Nanobody designs against a Marinomonas HPt domain

The binder covered a mostly helical surface of the HPt domain-containing protein from an unclassified Marinomonas, where a helix near the N-terminus and another near the C-terminus offered a mix of hydrophobic and charged side chains. All structures and effects reported here were computed, not measured.

Target: MSELIDKKAITLLISQLGLAMVTEVVEAFVPDAQQNVLFLQTHWQMDQGKALRIKSHSLKSSSANIGFKQLSSLAKKLEECCLSNSEHEFNKHREELDELSQVLEASINELALMGLAQRKL

Starting nanobody: QVQLQESGGGVVGPGGSLRLACAFSGRTASDFDSAWFRQTPGEERDFVAAIWADEDLTSYGDFVEGRFTITRDNAKNTVNLQMNFLKPEDTADYYCAALVYDRGYRSKEYWGQGTQVTVSS

Folding the sequences together gives this model.
Amino acid sequence: MSELIDKKAITLLISQLGLAMVTEVVEAFVPDAQQNVLFLQTHWQMDQGKALRIKSHSLKSSSANIGFKQLSSLAKKLEECCLSNSEHEFNKHREELDELSQVLEASINELALMGLAQRKL
Amino acid sequence: QVQLQESGGGVVGPGGSLRLACAFSGRTASDFDSAWFRQTPGEERDFVAAIWADEDLTSYGDFVEGRFTITRDNAKNTVNLQMNFLKPEDTADYYCAALVYDRGYRSKEYWGQGTQVTVSS
Repeated sequence: MSELIDKKAITLLISQLGLAMVTEVVEAFVPDAQQNVLFLQTHWQMDQGKALRIKSHSLKSSSANIGFKQLSSLAKKLEECCLSNSEHEFNKHREELDELSQVLEASINELALMGLAQRKL
Repeated sequence: QVQLQESGGGVVGPGGSLRLACAFSGRTASDFDSAWFRQTPGEERDFVAAIWADEDLTSYGDFVEGRFTITRDNAKNTVNLQMNFLKPEDTADYYCAALVYDRGYRSKEYWGQGTQVTVSS
């Protein structure tokens, strides 16, 4: 099973900035990531390739910066497909696309357990 | 089936110490991200401390201020919370929680029944 969170990087960041500051950064990231994931999943069509590439790149970069390691890896795979000229290559990572919301939710749940995100009961 | 059982709660004077234990059954504690939360009536659960599954990396709520230490004891299959310099505001029900991922990035979240800590003047 792939590592969802870059645990060493985020623990180091907590040691440098404090739990509260890192939590604020995570909580600001989450709604933007959810919107990007929704856009990618609902607009995945070849004629949207440039918009999809922008969203995939944004998700990849923001995820990597705060330690959402698996989400960033999936977003990178999707970014690479966005300007493909064939339907086969464009949809090469369809399973990864379908899993984005599950990966994001699992990553949020792990961080919530570790005190870095708000729990929604 | 995984079950968590807390123990070690009780009544102590200000400045005192208690050691809580969260015993895992059914599976090895080291497989889980584990955490302690606390709750007073009518409030949401507050994050206290956490320890990551793969390593002895830890995080603490800001209110802990170095007074508590979370550890994993693989021989006893427990996750423990040493609480020192206890204050009346530490009075709460303390819950342990654990998180593991199954196939497809779905998380399984487990909670104990809680143990009461009372710090009386």

Numbering runs sequentially along each chain, not by an antibody scheme. Every replacement was made in the binder, on the best design so far, called the template.

The first design combined Ala53→Gly in CDR2 with Tyr105→Gln in CDR3. Ala53 had grazed target Lys7, while Tyr105 lay against Leu4 and Val103 and hydrogen-bonded to Gln70. The pair was predicted to be neutral, and the template stayed. Gly53 made no lasting contact and Gln105 only brushed target Gln102, suggesting that the tyrosine's contacts were dispensable here.

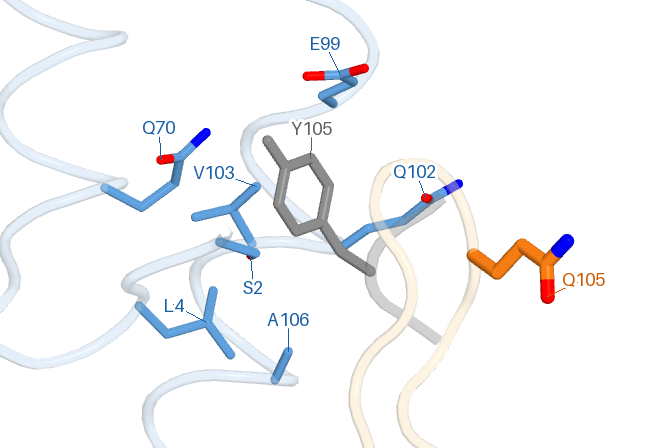
Tyr105→Gln near target Leu4, Gln70, Gln102 and Val103, with the old side chain gray, the new one orange and target residues blue. The close-ups each come from a single predicted structure, whose polar contacts are dashed; only those that persist from model to model count as bonds in the text.

Ile51→Met changed a CDR2 residue that lay just within reach of target Met114. This design came out ahead in the prediction and became the template. Methionine touched Met114 just as lightly, so the contacts did not explain the gain.

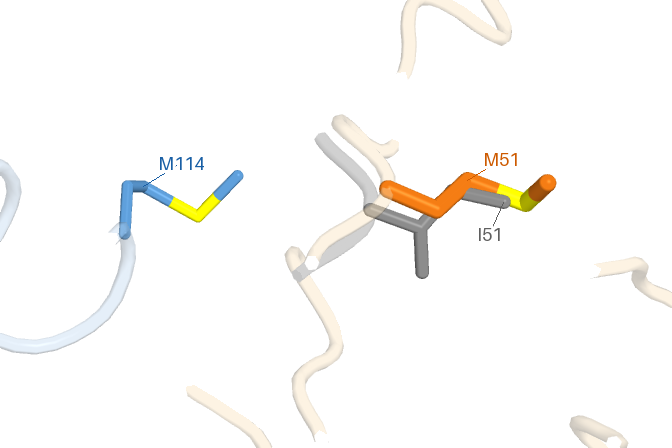
Ile51→Met beside target Met114.

Next came Ser34→Asn in CDR1, where the serine had no regular target contact, and Asp54→Ser in CDR2, where the aspartate formed a salt bridge with target Lys7. The design ranked lower and was dropped. Asn34 stayed clear of the target, Ser54 only skimmed Glu3 and Lys7, and binder Leu57 left target Lys8. Losing the charge pair was a plausible cause, though neither replacement was tested alone.

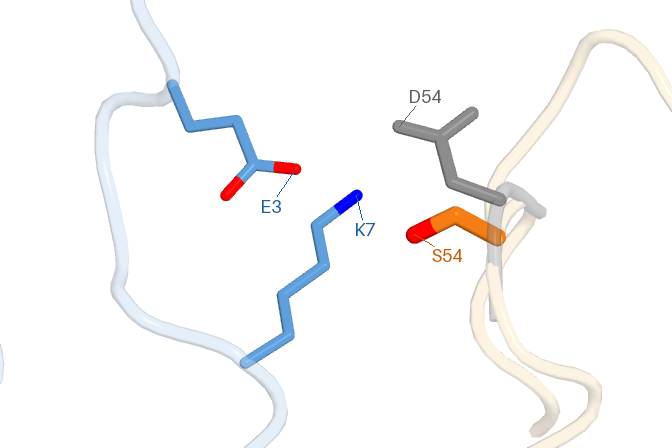
Asp54→Ser with target Glu3 and Lys7.

Arg103→Tyr altered a CDR3 residue that had only glanced off target Met1. The prediction was essentially unchanged, as was the template. The tyrosine found no steady partner, consistent with a peripheral position, although binder Trp52 gained contact with target Ile5.

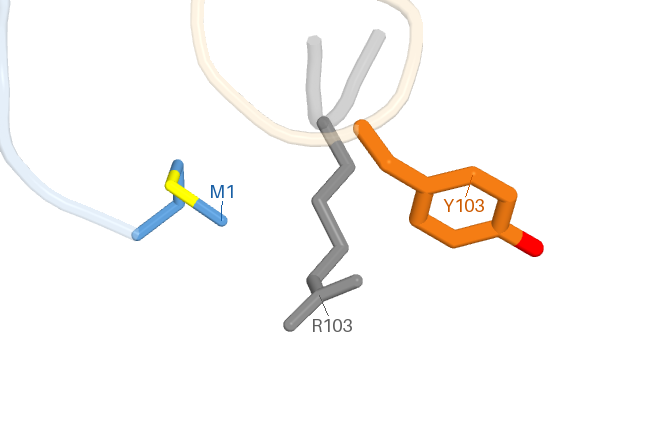
Arg103→Tyr near target Met1.

Asp33→Ile in CDR1 was paired with Leu99→Ala in CDR3. Asp33 had bridged to target Lys7 while sitting near the like-charged Glu110, and Leu99 had rested on Glu110 and Leu113. Together they were predicted to diminish binding sharply and were discarded. No reliable pose emerged; the lost salt bridge, the smaller side chain at 99, or both may have been responsible.

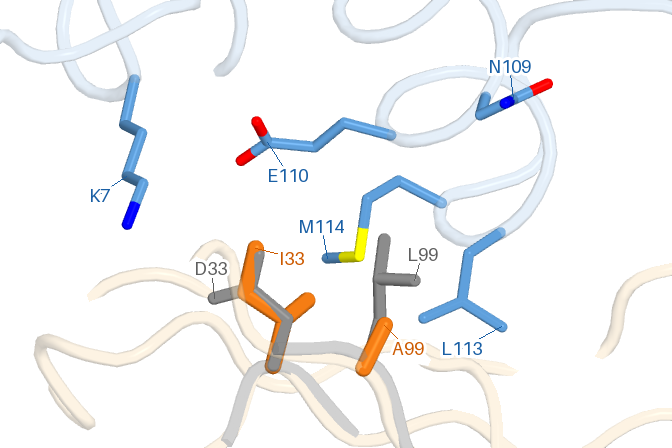
Asp33→Ile and Leu99→Ala laid onto the template's pose, with target Lys7, Glu110 and Leu113.

Another design carried Trp52→Ser in CDR2 and Arg103→Val. The tryptophan had pressed against target Lys7, Glu110 and Met114, whereas the arginine had hardly reached Met1. It came out far behind in the prediction and was not kept. The model could not place it with confidence. Since position 103 had tolerated tyrosine, removal of the large ring spanning both target helices was the likelier cause.

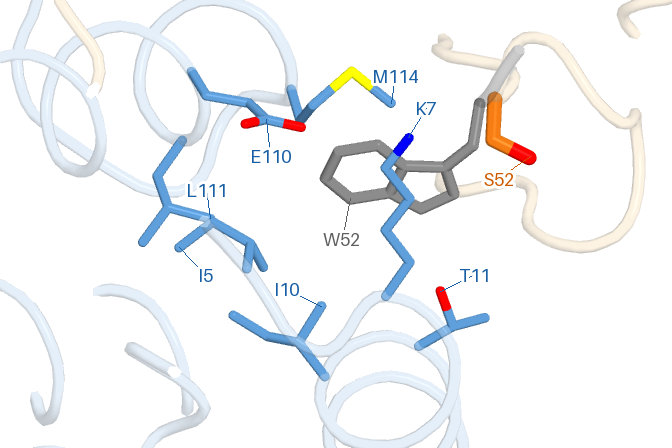
Trp52→Ser laid onto the template's pose, with target Lys7, Glu110 and Met114.

Ala35→Leu in CDR1 accompanied Tyr101→Leu in CDR3. Ala35 had sat against target Leu113, and Tyr101 had contacted Leu4 and hydrogen-bonded with Ala106 and Glu110. The combination was predicted to be strongly deleterious, so the template stood. Its pose was uncertain. Leucine might have crowded position 35, and at 101 it could offer no side-chain hydrogen bond.

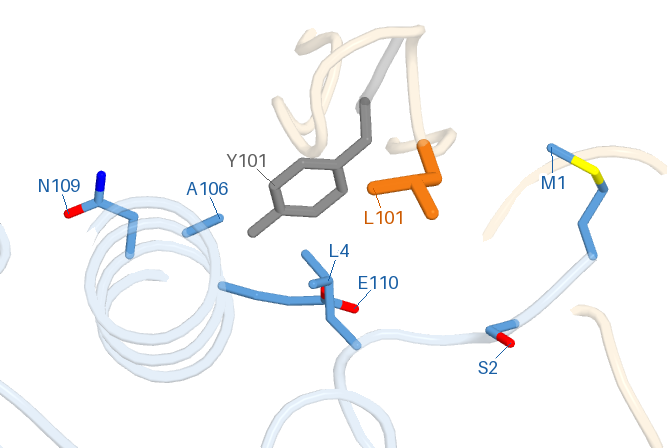
Tyr101→Leu with target Leu4, Ala106 and Glu110.

Asp33→Thr came with Gly104→Asp in CDR3. Asp33 had lain between its target partner Lys7 and the like-charged Glu110, while Gly104 had lightly touched Met1 and Gln102. This design ranked far higher and became the template. Thr33 hydrogen-bonded to target Glu110 and nestled against Leu113 and Met114, whereas Asp104 merely grazed Gln102. The backbone of binder Ala53 also gained a hydrogen bond to target Lys7. Relief of charge repulsion and closer packing at 33 offered a likely explanation, but the two replacements were not separated.

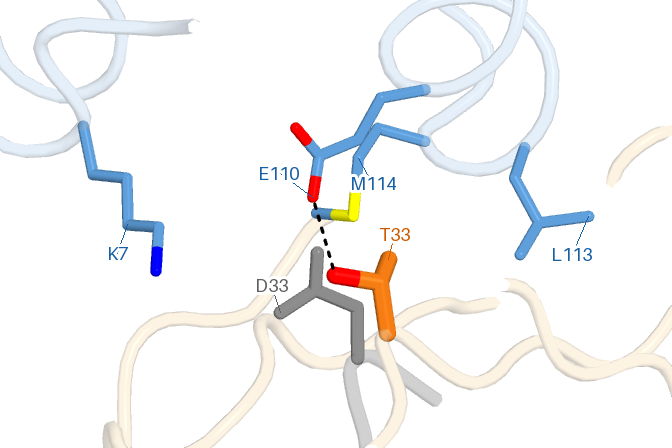
Asp33→Thr with target Lys7, Glu110, Leu113 and Met114.

Glu109→Leu, in CDR3, replaced a residue that formed a salt bridge with target Arg119. The design came out behind in the prediction and was set aside. Leu109 leaned on target Leu113 and Leu121, but binder Asp104 now approached the like-charged target Glu99, and binder Phe47 and Leu57 lost contact with target Leu19 and Lys7, respectively. In this setting the new packing apparently did not offset those changes and the missing bridge.

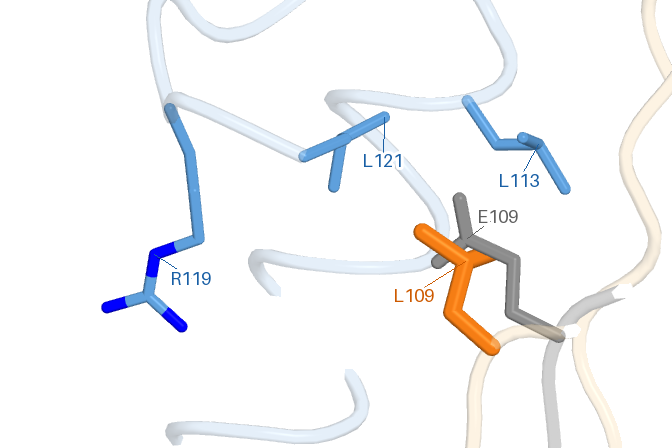
Glu109→Leu with target Leu113, Arg119 and Leu121.

Trp52→Leu and Tyr101→Leu were then made together. In this template Trp52 touched target Ile5, Lys7, Glu110, Leu111 and Met114, while Tyr101 lay on Met1 and Leu4 and hydrogen-bonded to the Leu4 backbone. Predicted binding fell steeply, and neither was retained. There was no trustworthy pose to inspect. Leucine probably could not fill the tryptophan's space, though the change at 101 may also have contributed.

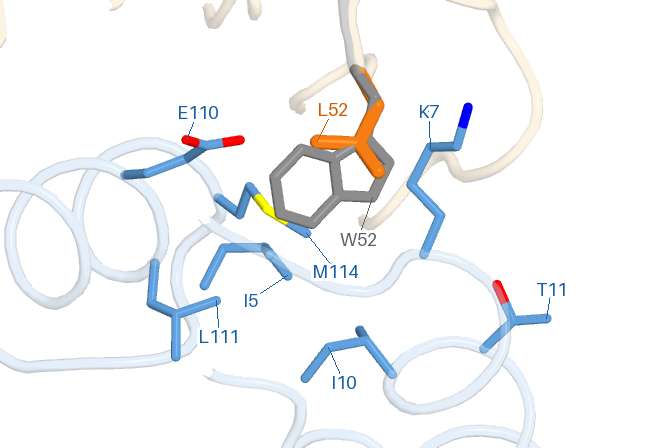
Trp52→Leu with target Ile5, Lys7, Glu110, Leu111 and Met114.

Ala53→Asp was combined with Ala98→Met in CDR3. Ala53 had hydrogen-bonded through its backbone to target Lys7, and Ala98 had skimmed Leu113. The design ranked much lower and went no further. Asp53 only brushed Lys7 despite its opposite charge, Met98 added no real packing, and binder Thr33 lost its hold on target Glu110. Either larger side chain may have disturbed the seating of the loops.

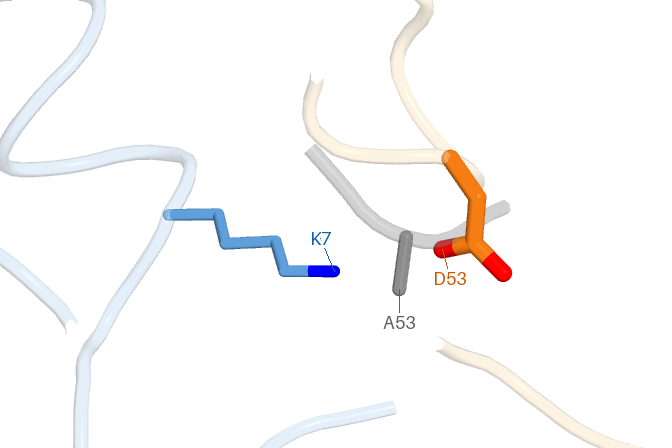
Ala53→Asp near target Lys7, with the template laid onto the new pose.

Asp104→Asn removed the charge from a residue in faint contact with target Gln102. It was predicted to be neutral, leaving the template in place. Asparagine made the same faint contact, so the negative charge seemed to matter little.

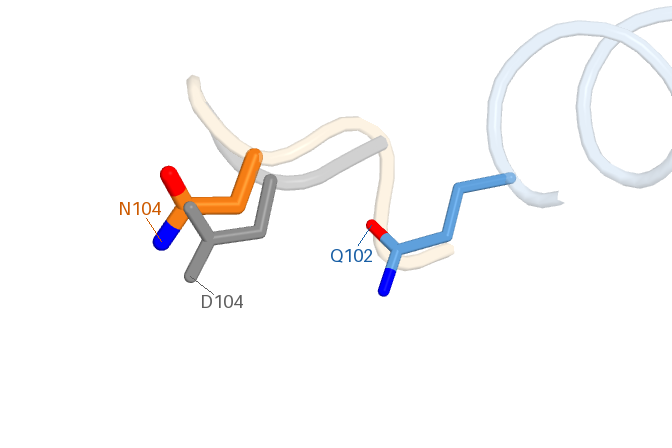
Asp104→Asn beside target Gln102.

Thr33→Ile and Trp52→Phe changed two residues that both lay against target Glu110 and Met114, with the threonine also hydrogen-bonding to Glu110. The pair was predicted to be highly deleterious and was rejected. The binder had no dependable placement. Isoleucine lacks the hydroxyl and phenylalanine has a smaller ring, so either could have weakened this shared patch.

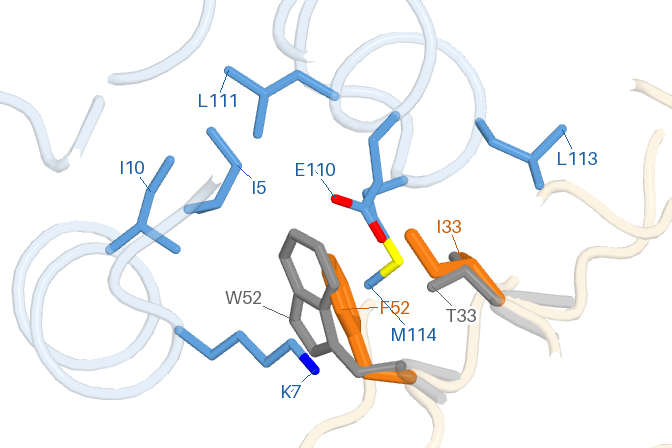
Trp52→Phe and Thr33→Ile laid onto the template's pose, with target Lys7, Glu110, Leu113 and Met114.

Thr33→Asp and Met51→Ile restored two starting residues. Thr33 had engaged target Glu110, Leu113 and Met114, and Met51 had just reached Met114. This design came out behind in the prediction, and the template was kept. Asp33 again put a negative charge beside Glu110, now without a bridge to Lys7, while Ile51 still grazed Met114. Repulsion fitted the result, but undoing the earlier gain at 51 could also account for it.

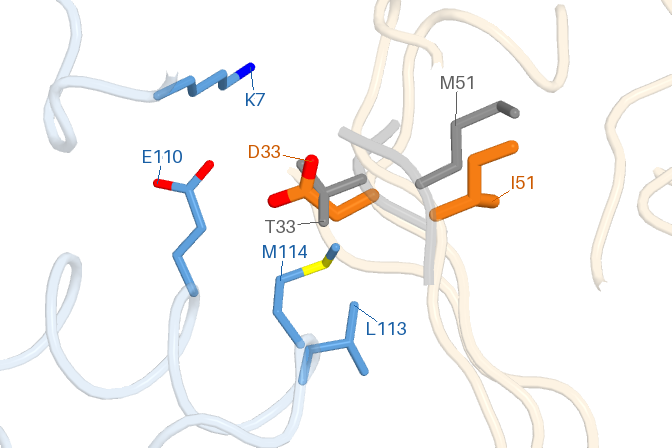
Thr33→Asp and Met51→Ile with target Lys7, Glu110, Leu113 and Met114.

Met51→Glu and Trp52→Asp put acids in place of the methionine bordering target Met114 and the tryptophan stretching from Ile5 to Met114. They were predicted to diminish binding greatly and were not carried forward. Asp52 formed a salt bridge with target Lys7 but lost the ring's other contacts, Glu51 remained marginal, and binder Ala53 lost its backbone hydrogen bond. A charge pair seemed a poor substitute for broad packing.

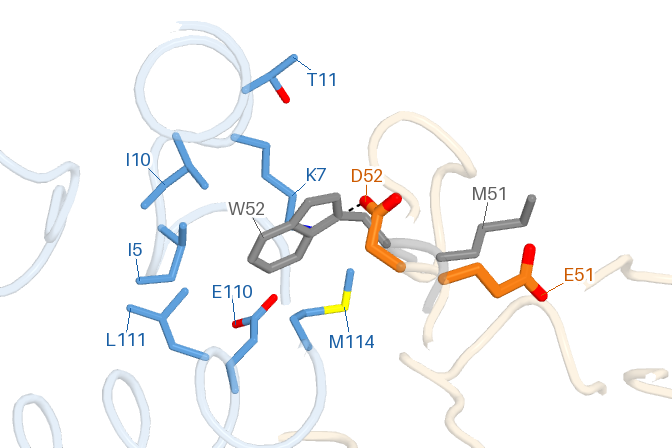
Trp52→Asp and Met51→Glu with target Ile5, Lys7, Glu110 and Met114.

Tyr101→Asn was joined with Glu109→Leu. The tyrosine had contacted target Met1 and Leu4, and the glutamate had paired with Arg119. The design was predicted to boost binding and became the template. Asn101 touched target Leu4 and Ala106 and hydrogen-bonded to Glu110, which binder Thr33 no longer contacted, while Leu109 rested on target Leu121. Because Glu109→Leu alone had ranked lower, the asparagine made the difference in this background, perhaps by reaching Glu110 with its short amide.

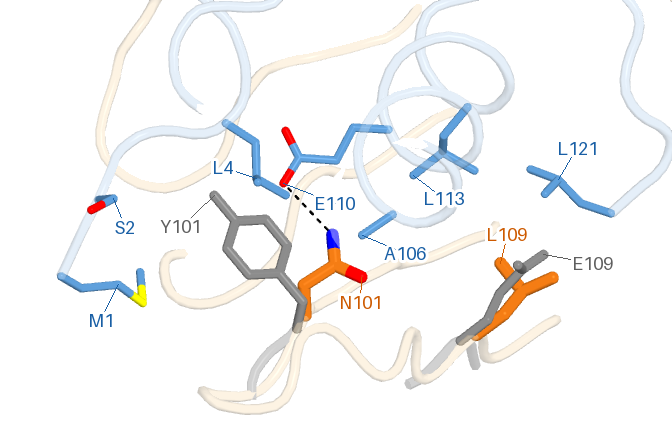
Tyr101→Asn and Glu109→Leu with target Leu4, Ala106, Glu110 and Leu121.

That design was the best overall and ranked far higher than the start, with a confidently predicted interface. It carried Asp33→Thr, Ile51→Met, Tyr101→Asn, Gly104→Asp and Glu109→Leu.

Final nanobody: QVQLQESGGGVVGPGGSLRLACAFSGRTASDFTSAWFRQTPGEERDFVAAMWADEDLTSYGDFVEGRFTITRDNAKNTVNLQMNFLKPEDTADYYCAALVNDRDYRSKLYWGQGTQVTVSS

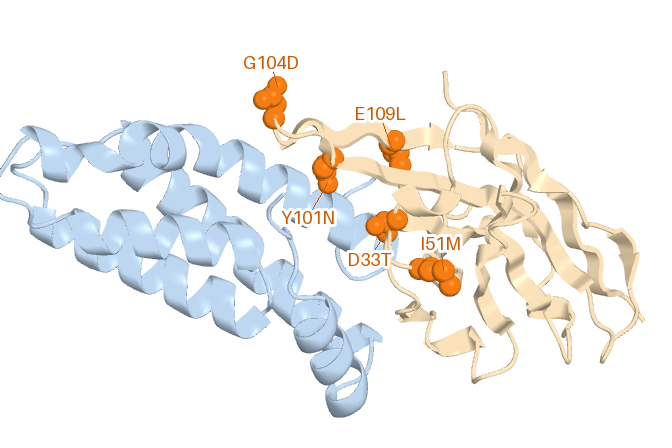
The final complex, with the target pale blue, the binder pale orange and side chains differing from the start as orange spheres.

The predictions favored a binder that covered target Leu113 and Met114 with uncharged side chains, supplied by Thr33, Ala35, Phe37, Phe47, Ala50 and Leu99, and spanned the gap from target Lys7 to Met114 with Trp52. Every design lacking that tryptophan fell far behind, although each carried a second replacement. Target Glu110 appeared to suit a neutral hydrogen-bond donor, provided by binder Thr33 or Asn101. Methionine was favored at binder position 51 for no evident reason, Leu109 came out ahead only alongside Asn101, and positions 103 to 105 tolerated some change.

The predictions argued against shrinking binder Trp52 and, less firmly because the replacements came in pairs, against an acid or isoleucine at 33, leucine at 101, alanine at 99, serine at 54 and larger side chains at 35, 53 or 98.